Scientist: The target is the type III secretion chaperone SycE from Criblamydiaceae: MNAQQDIKKIFHDLMTQKQGQVFLCSKDMTLRVFDDGSKLSMSCPVYFGSNYLPASVRDAIKKNPPFGSQFSLKTYFIVDEEHYRIFLNYIGSTEELTNMKFFRLMKEFEFMVEEWRIFLDEHDKQDLIYIWKNR

The starting nanobody, numbered sequentially along its chain, is: QVQLQESGGGLVQAGGSLRLSCAASGSSFRPAAMGWYRQAPGKEREQVAGIYLDGRTKYADSVKGRFTISRDNDTVYLQMNSLKPEDTAVYYCAASFVVYINKPPEYSYWGQGTQVTVSS

Backbone model:
């Protein structure tokens, strides 16, 4: 099975809709088309707490905006306090979006998701060390 | 380092209009939420309007129907019509890259403010 060909079919199906979504299980990614078919979003979890969201993690996403010269995609965070999850989210126009541009967009987004997962996991570990040292 | 800069403030007679702009300096800056706050002398800062990246907007009751917030990627605008003396305040632009399900954003980026004075 060709992964790039599967993504082409997913993109085509979404782009024929005015409102719809699909969950890519292998990528833990939600894709949505909305606003009368004019907007596409991609969403992936970047942090999952067991029973709380640590203050260090919440502070990290406020102080470290997910943009700059190092990143080509403009993304933001969605915090789900009820389920202790943080998502990285992208919203962009579907205008002039081709299969190839979509594939590149998705790959760049996946890279950013992985970088944020590593970064936030490191902050979680530092929070535990901090608490210990202040006993 | 991102800096927000407001412009478009000034002196206007009651019933008049002003249009505020807020732009980020430097590279591209596309926050999830942007907003306008105001603070009159002797009063606490209050939210006037907010706009989200998905297009949703929110307004304080005191300005609803008179003020309109809009955005163009990195720039947010506040169109203020039918101005009243009680709209006199320093107006601040704010931005956030963190949004919450079921509560307002916590704004991390703030402008220096622009004075709006409405004379009777």

Colleague: All structures and binding outcomes here are computed predictions, and none has been measured.

Scientist: The first candidate changes binder Phe29 to Leu, Asp54 to Leu and Phe97 to Thr. Both phenylalanines rest on target Phe67, Phe97 also meets Pro65, Pro66 and the Phe77 backbone, and Asp54 grazes Phe34 and Ile91. Is predicted binding diminished?

Colleague: Yes, greatly, and no reliable complex emerges. Removing both rings from a hydrophobic patch may be costly, but the changes can't be separated. The starting design remains the parent.

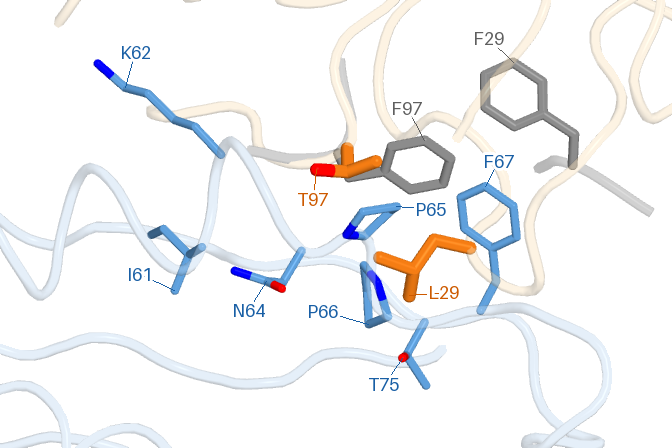
Phe29 to Leu and Phe97 to Thr, overlaid on the parent's pose near target Pro65, Pro66 and Phe67, with old side chains gray, new ones orange and target residues blue. Here and below, any dashes link polar atoms that lie close in one sampled model; some don't hold up in repeat predictions, and the text doesn't count them.

Scientist: Next come Leu53 to Ser, Tyr100 to Phe and Glu106 to Thr. Leu53 lies against target Tyr76, Tyr100 against Val79 and Glu81, and Glu106 forms a salt bridge with Lys62. Would dropping this candidate mean missing a better binder?

Colleague: No, drop it; predicted binding declines sharply, with no dependable pose. Giving up a hydrophobic side chain, a hydroxyl and a charge pair together may be too much.

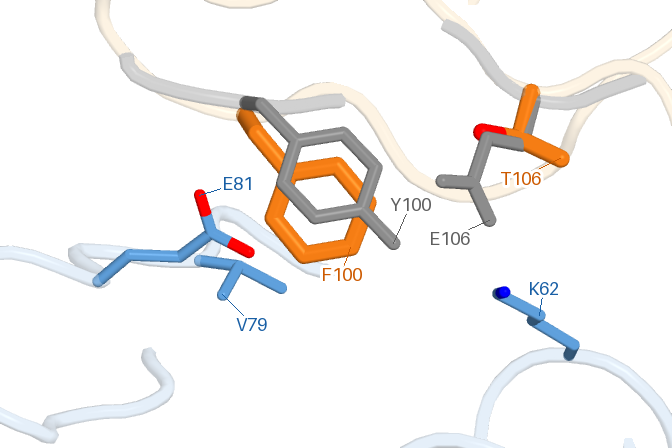
Tyr100 to Phe and Glu106 to Thr, overlaid on the parent's pose near target Lys62, Val79 and Glu81.

Scientist: Now Ser28 to Asn, Arg30 to Gln and Ile101 to Val. Ser28 brushes target Lys74 and Arg30 leans on it, while Ile101 touches Ile78 and Asp80 and bonds to the Val79 backbone. Is predicted binding up, down or flat?

Colleague: Up, so this becomes the parent. Gln30 lies along target Lys74, Thr75 and Tyr76, hydrogen-bonding to the backbones of Thr75 and Ile91. Asn28 meets Pro65, while Val101 loses Ile78. A neutral amide plausibly suits the space beside a lysine better than arginine, though its contribution isn't isolated.

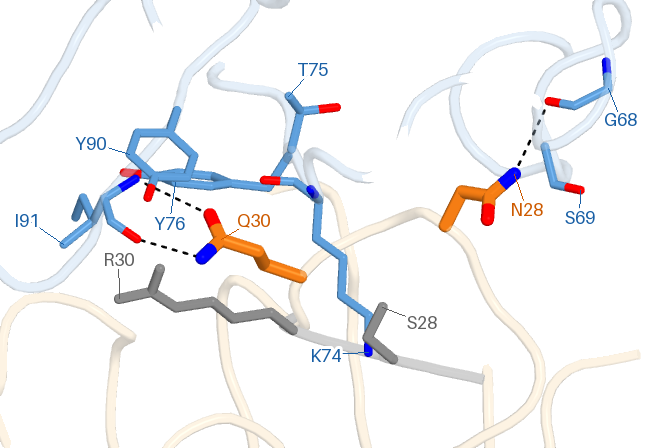
Ser28 to Asn and Arg30 to Gln, with the old binder overlaid on the new pose near target Lys74, Thr75 and Ile91.

Scientist: Take Phe29 to Leu, Leu53 to Met and Ser108 to Pro. Phe29 now nestles among target Lys63 through Pro65, Thr75, Phe77 and Trp116. Leu53 covers Tyr76 and Ile91, and Ser108 skims Lys62. Does the candidate gain or lose affinity?

Colleague: Neither; predicted affinity is conserved, and the parent stays. Leu29 keeps only Phe77, Met53 covers the same patch, and Pro108 has no lasting contact. Gln30 also loses its bond to Ile91. The contacts don't explain why those losses cost so little.

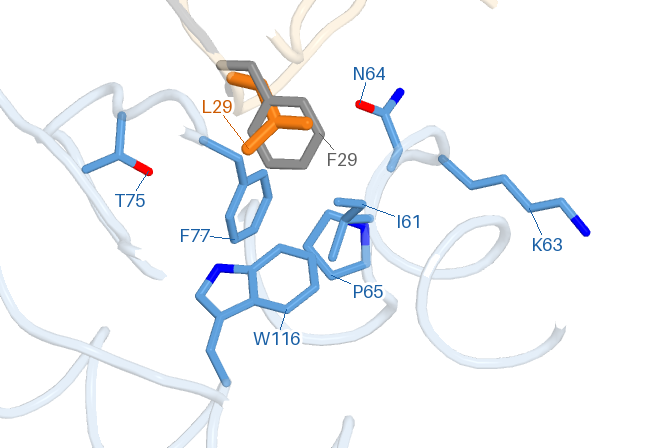
Phe29 to Leu, near target Pro65, Phe77 and Trp116.

Scientist: What's the likely effect of Ser27 to Asn, Ser108 to Val and Tyr109 to Met? Ser27 hydrogen-bonds to target Asn64, Ser108 skims Lys62, and Tyr109 bonds to that lysine's backbone.

Colleague: Likely no real change, so none is kept. Both hydrogen bonds go: Asn27 just grazes target Lys74, and Val108 and Met109 make no stable contact. Binder Phe97 picks up Lys62, which may compensate, or those bonds may be worth little against competing water.

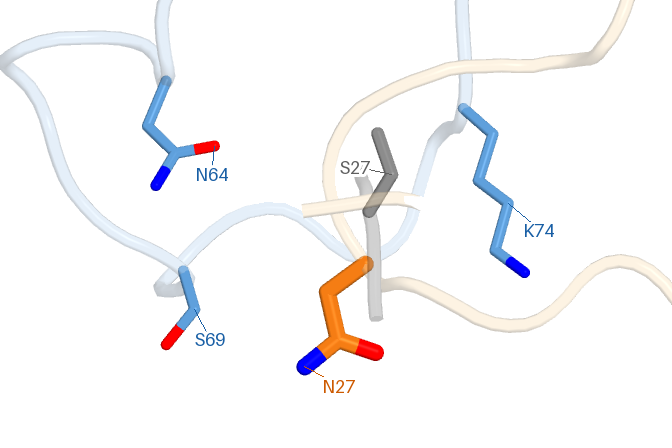
Ser27 to Asn, near target Asn64, Ser69 and Lys74.

Scientist: Consider Gln30 to Arg, Tyr100 to Phe and Val101 to Ile. Gln30 holds target Lys74 through Tyr76 and Ile91, Tyr100 touches Val79 and Glu81, and Val101 meets Asp80 and the Val79 backbone. In which direction do they push binding?

Colleague: Downward, by prediction, so the parent stands. Phe100 keeps the same neighbors and Ile101 regains target Ile78. Arg30, however, loses the glutamine's hydrogen bonds and puts a positive charge near Lys74. That makes it the leading suspect, though the missing tyrosine hydroxyl could matter too.

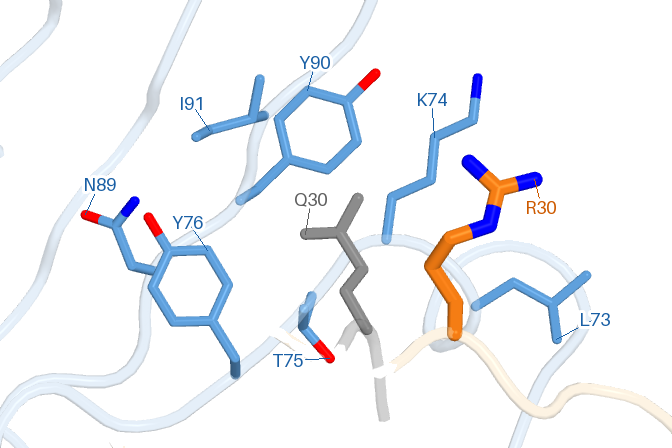
Gln30 to Arg, near target Lys74, Thr75 and Ile91.

Scientist: Suppose Gln30 to Arg and Tyr100 to Phe, replacing those same contacts, come with Asn28 to Ser. Asn28 sits on target Pro65. Is binding diminished?

Colleague: Yes, severely in the prediction, which finds no trustworthy pose. This undoes both CDR1 changes in the parent, so charge repulsion and lost hydrogen bonds may again contribute.

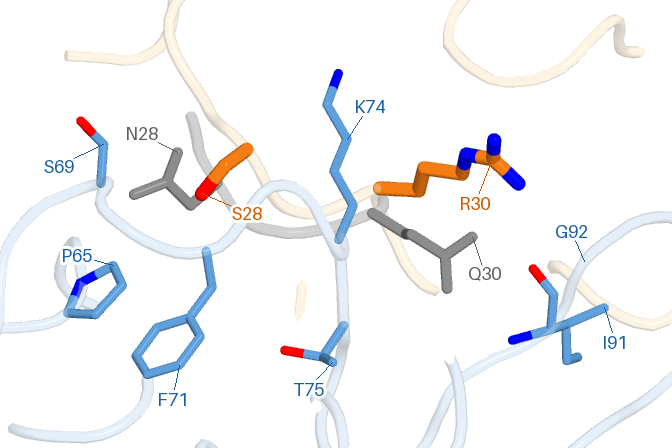
Asn28 to Ser and Gln30 to Arg, overlaid on the parent's pose near target Pro65, Lys74 and Thr75.

Scientist: Then there's Gly26 to Thr, Val98 to Leu and Val99 to Ala. Gly26 brushes target Asn64, and Val98 touches Ile61 and Phe77. Val99 contacts Tyr76 and Ile78 and pairs its backbone with Phe77 and Val79. Would skipping this candidate cost us a better binder?

Colleague: No; predicted binding falls steeply, leaving no credible complex. CDR3 pairs with a target strand here, and beta-branched valines favor that extended shape, so replacing them may loosen it. Losing the flexible glycine could also hurt.

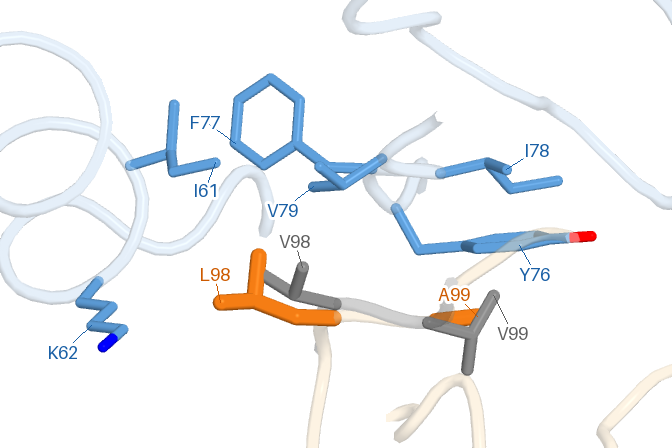
Val98 to Leu and Val99 to Ala, near target Ile61 and Tyr76 through Val79.

Scientist: Ala32 rests against target Tyr76. Up, down or flat after Ala32 to Gly alone?

Colleague: Up in the prediction, and it's carried forward. Gly32 hardly reaches Tyr76, while binder Val98 gains target Val79 and Val99 loses Ile78. Removing the methyl may let the loops settle differently, but the contacts offer no clear explanation.

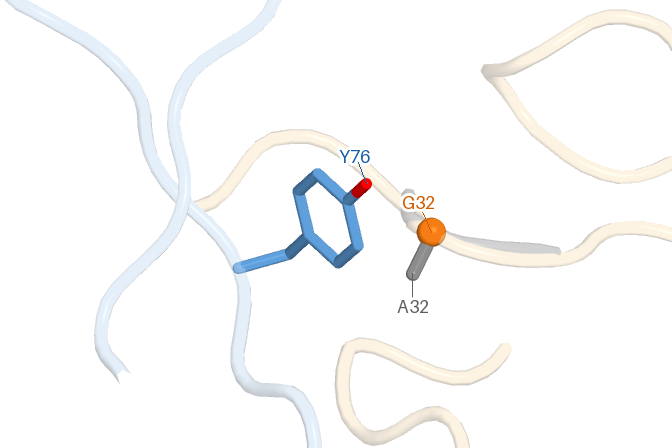
Ala32 to Gly, beside target Tyr76.

Scientist: How about Val99 to Ile, Tyr100 to Val and Tyr109 to His? Val99 touches target Tyr76 and pairs with the strand, Tyr100 spans Val79 and Glu81, and Tyr109 bonds to the Lys62 backbone. Is affinity gained or lost?

Colleague: It's predicted to be lost, so we keep the parent. Ile99 preserves the valine's contacts, but Val100 reaches only Glu81, His109 lets go, and binder Val98 loses target Val79. Poorer coverage of Val79 is a plausible cause, since the Tyr109 bond was given up earlier without evident cost.

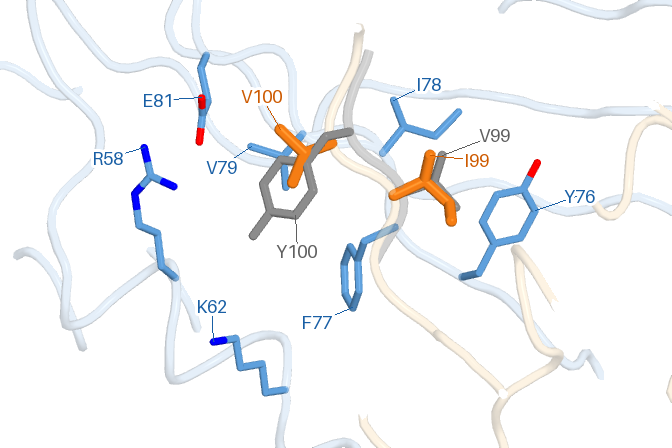
Val99 to Ile and Tyr100 to Val, near target Tyr76, Val79 and Glu81.

Scientist: Asp54, in CDR2, makes only glancing contact with target Phe34 and Ile91. What's the likely effect of Asp54 to Tyr?

Colleague: Likely a large loss, with no convincing pose, so Asp54 stays. The ring may not fit, or the aspartate may help shape its loop. Leucine here was also part of a heavy predicted loss, so a light contact needn't mean a free position.

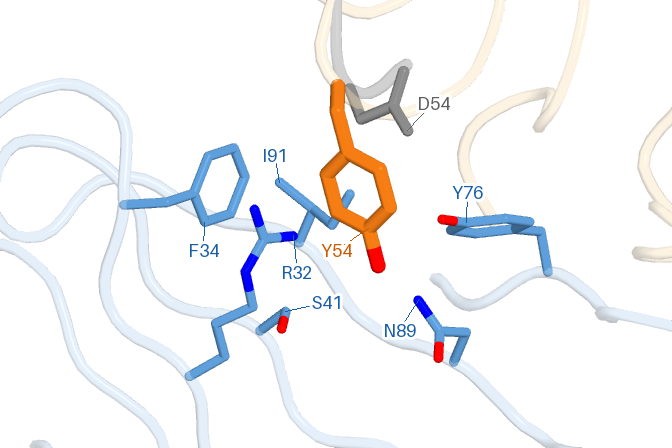
Asp54 to Tyr, overlaid on the parent's pose near target Phe34 and Ile91.

Scientist: In the current parent, Asn28 lies against target Gly68. Which way does Asn28 to Pro push binding?

Colleague: Nowhere; predicted binding stays put, as does the parent. Pro28 rests on target Pro65 instead, and binder Val98 loses Val79. The loop apparently tolerates a rigid residue here and can do without the amide.

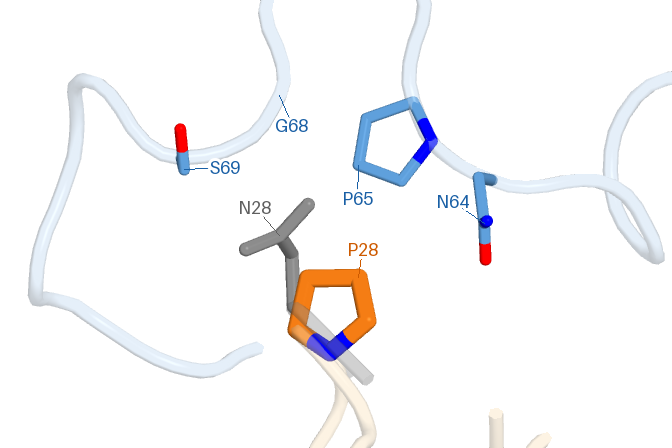
Asn28 to Pro, near target Pro65 and Gly68.

Scientist: Now combine Asn28 to Thr, Gln30 to Arg and Tyr100 to Phe. Asn28 touches target Gly68, Gln30 meets Lys74 and the Thr75 backbone, and Tyr100 covers Val79 and Glu81. Is binding diminished?

Colleague: Yes, it's predicted to be far weaker, without a reliable pose. Arg30 and Phe100 have fared poorly whenever they appear together. Repulsion from Lys74 is a reasonable guess, but Phe100 also featured in a loss where position 30 was unchanged.

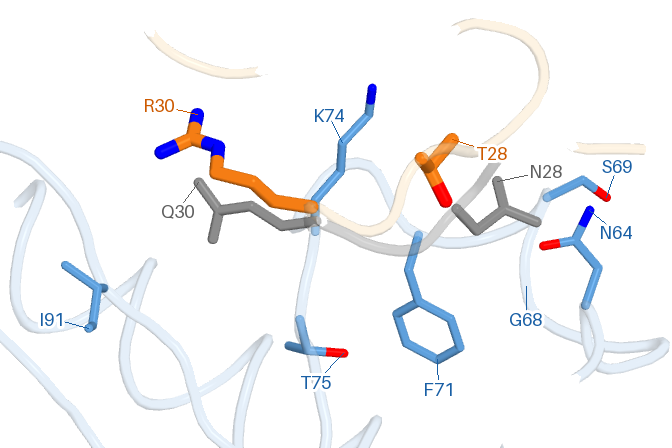
Asn28 to Thr and Gln30 to Arg, overlaid on the parent's pose near target Gly68, Lys74 and Thr75.

Scientist: Next are Ser27 to Ala, Phe97 to Ala and Val101 to Ile. Ser27 bonds to target Asn64, Phe97 now offers only backbone pairing with Phe77, and Val101 meets Asp80 and the Val79 backbone. If I drop this candidate, do I miss a better binder?

Colleague: Yes, keep it; it's predicted to bind far better and becomes the parent. Ala97 retains the pairing, which needs no ring, and Ile101 adds contact with target Ile78. Ala27 bonds through its backbone to Lys74, and binder Asn28 shifts from Gly68 to Asn64. Fuller strand coverage and a reseated CDR1 may both help, but no single change can take the credit.

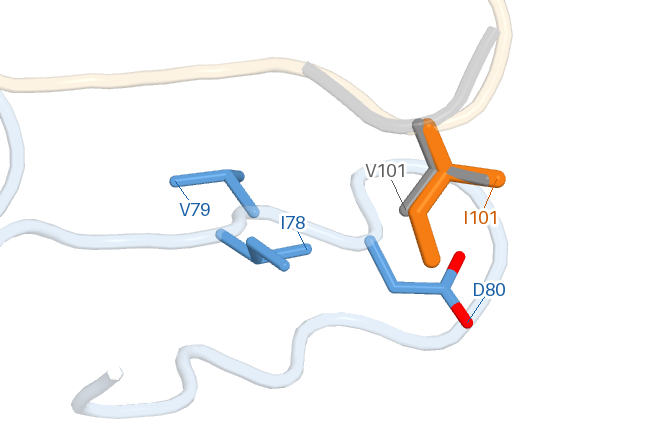
Val101 to Ile, beside target Ile78, Val79 and Asp80.

Scientist: Leu53 sits on target Tyr76 and Ile91. Is binding up, down or flat after Leu53 to Val?

Colleague: Flat by prediction, so Leu53 remains. Valine reaches the same residues, as methionine did, suggesting that this patch accepts hydrophobic side chains of varied shape.

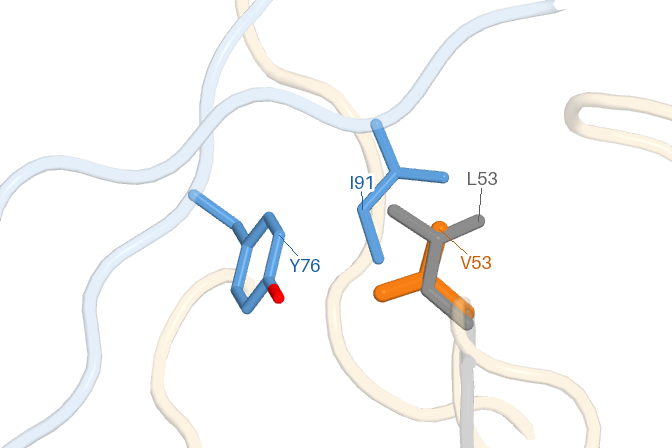
Leu53 to Val, beside target Tyr76 and Ile91.

Scientist: Take Gly26 to Asn, Phe29 to Ile and Tyr100 to Asp. Gly26 bonds through its backbone to target Asn64, Phe29 leans on that same residue, and Tyr100 covers Val79 and Glu81. Does the candidate gain or lose affinity?

Colleague: It loses a great deal of predicted affinity and is set aside. Asn26 bonds to target Asn64 and Lys74, and Ile29 still touches Asn64, but binder Ala27 loses its bond and Asn28 swings toward Gly68 and Phe71. Asp100 keeps Val79 while placing a negative charge beside Glu81. That repulsion and the rearranged CDR1 are both plausible causes.

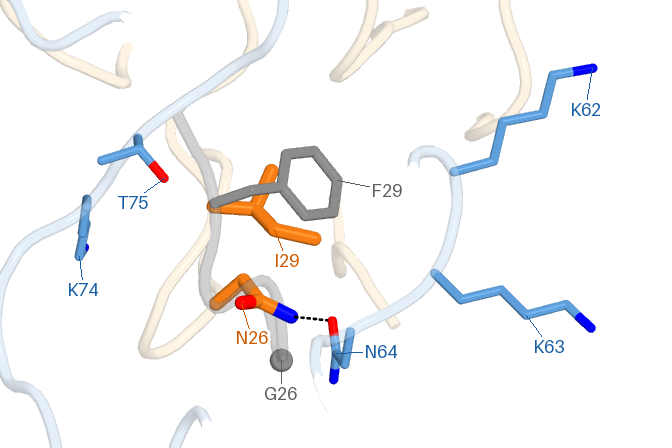
Gly26 to Asn and Phe29 to Ile, near target Asn64 and Lys74.

Scientist: Asn28 rests against target Asn64 and bonds to it through its own backbone. What's the likely effect of Asn28 to Asp?

Colleague: Likely no real change, so the parent is retained. The similarly shaped Asp28 makes the same contacts, and a bond made by the backbone probably depends little on side-chain charge.

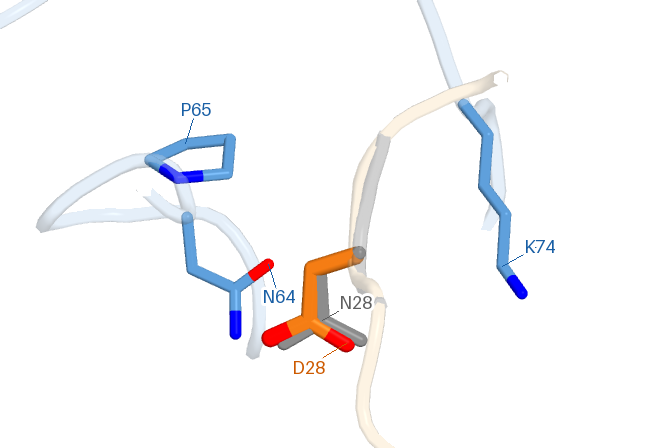
Asn28 to Asp, near target Asn64, Pro65 and Lys74.

Scientist: Which design comes out best overall?

Colleague: The one that introduced Ala27 and Ala97, which is predicted to bind far better than the start. It also carries Asn28, Gln30 and Gly32, with the original Ile101 restored: QVQLQESGGGLVQAGGSLRLSCAASGANFQPGAMGWYRQAPGKEREQVAGIYLDGRTKYADSVKGRFTISRDNDTVYLQMNSLKPEDTAVYYCAASAVVYINKPPEYSYWGQGTQVTVSS

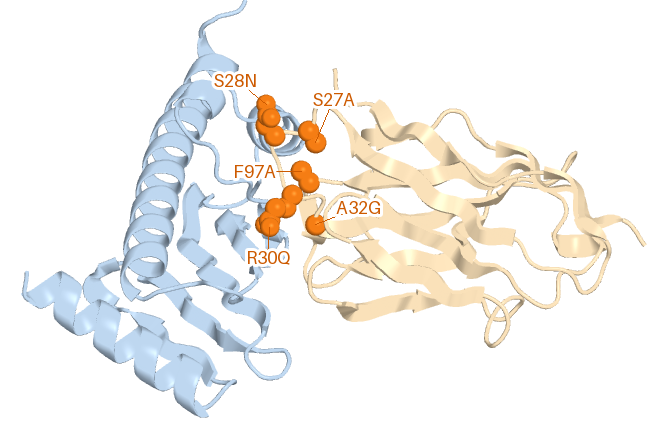
The final complex, with the target pale blue, the binder pale orange and side chains that differ from the start as orange spheres.

Scientist: So what does this target want from a binder?

Colleague: The predictions favor a CDR3 that pairs backbones with target Phe77 and Val79 through binder positions 97, 99 and 101. Alanine suffices at 97, with beta-branched hydrophobic residues at 98, 99 and 101. Tyr100 covers target Val79 and Glu81, and binder Lys103 forms a salt bridge with that glutamate.

In CDR1, they favor small residues at 26, 27 and 32, with backbone bonds from 26 through 28 to target Asn64 and Lys74. Neutral Gln30 bonds to Thr75 and Ile91, while the binder's framework Asp74 pairs with target Lys74. Position 53 suits a hydrophobic residue over Tyr76 and Ile91, and position 28 tolerates some variety.

The clearest thing to avoid is tyrosine in place of Asp54. On evidence from combined changes, the predictions also disfavor arginine at 30 and replacing Gly26 or Tyr100, especially with an acid beside target Glu81.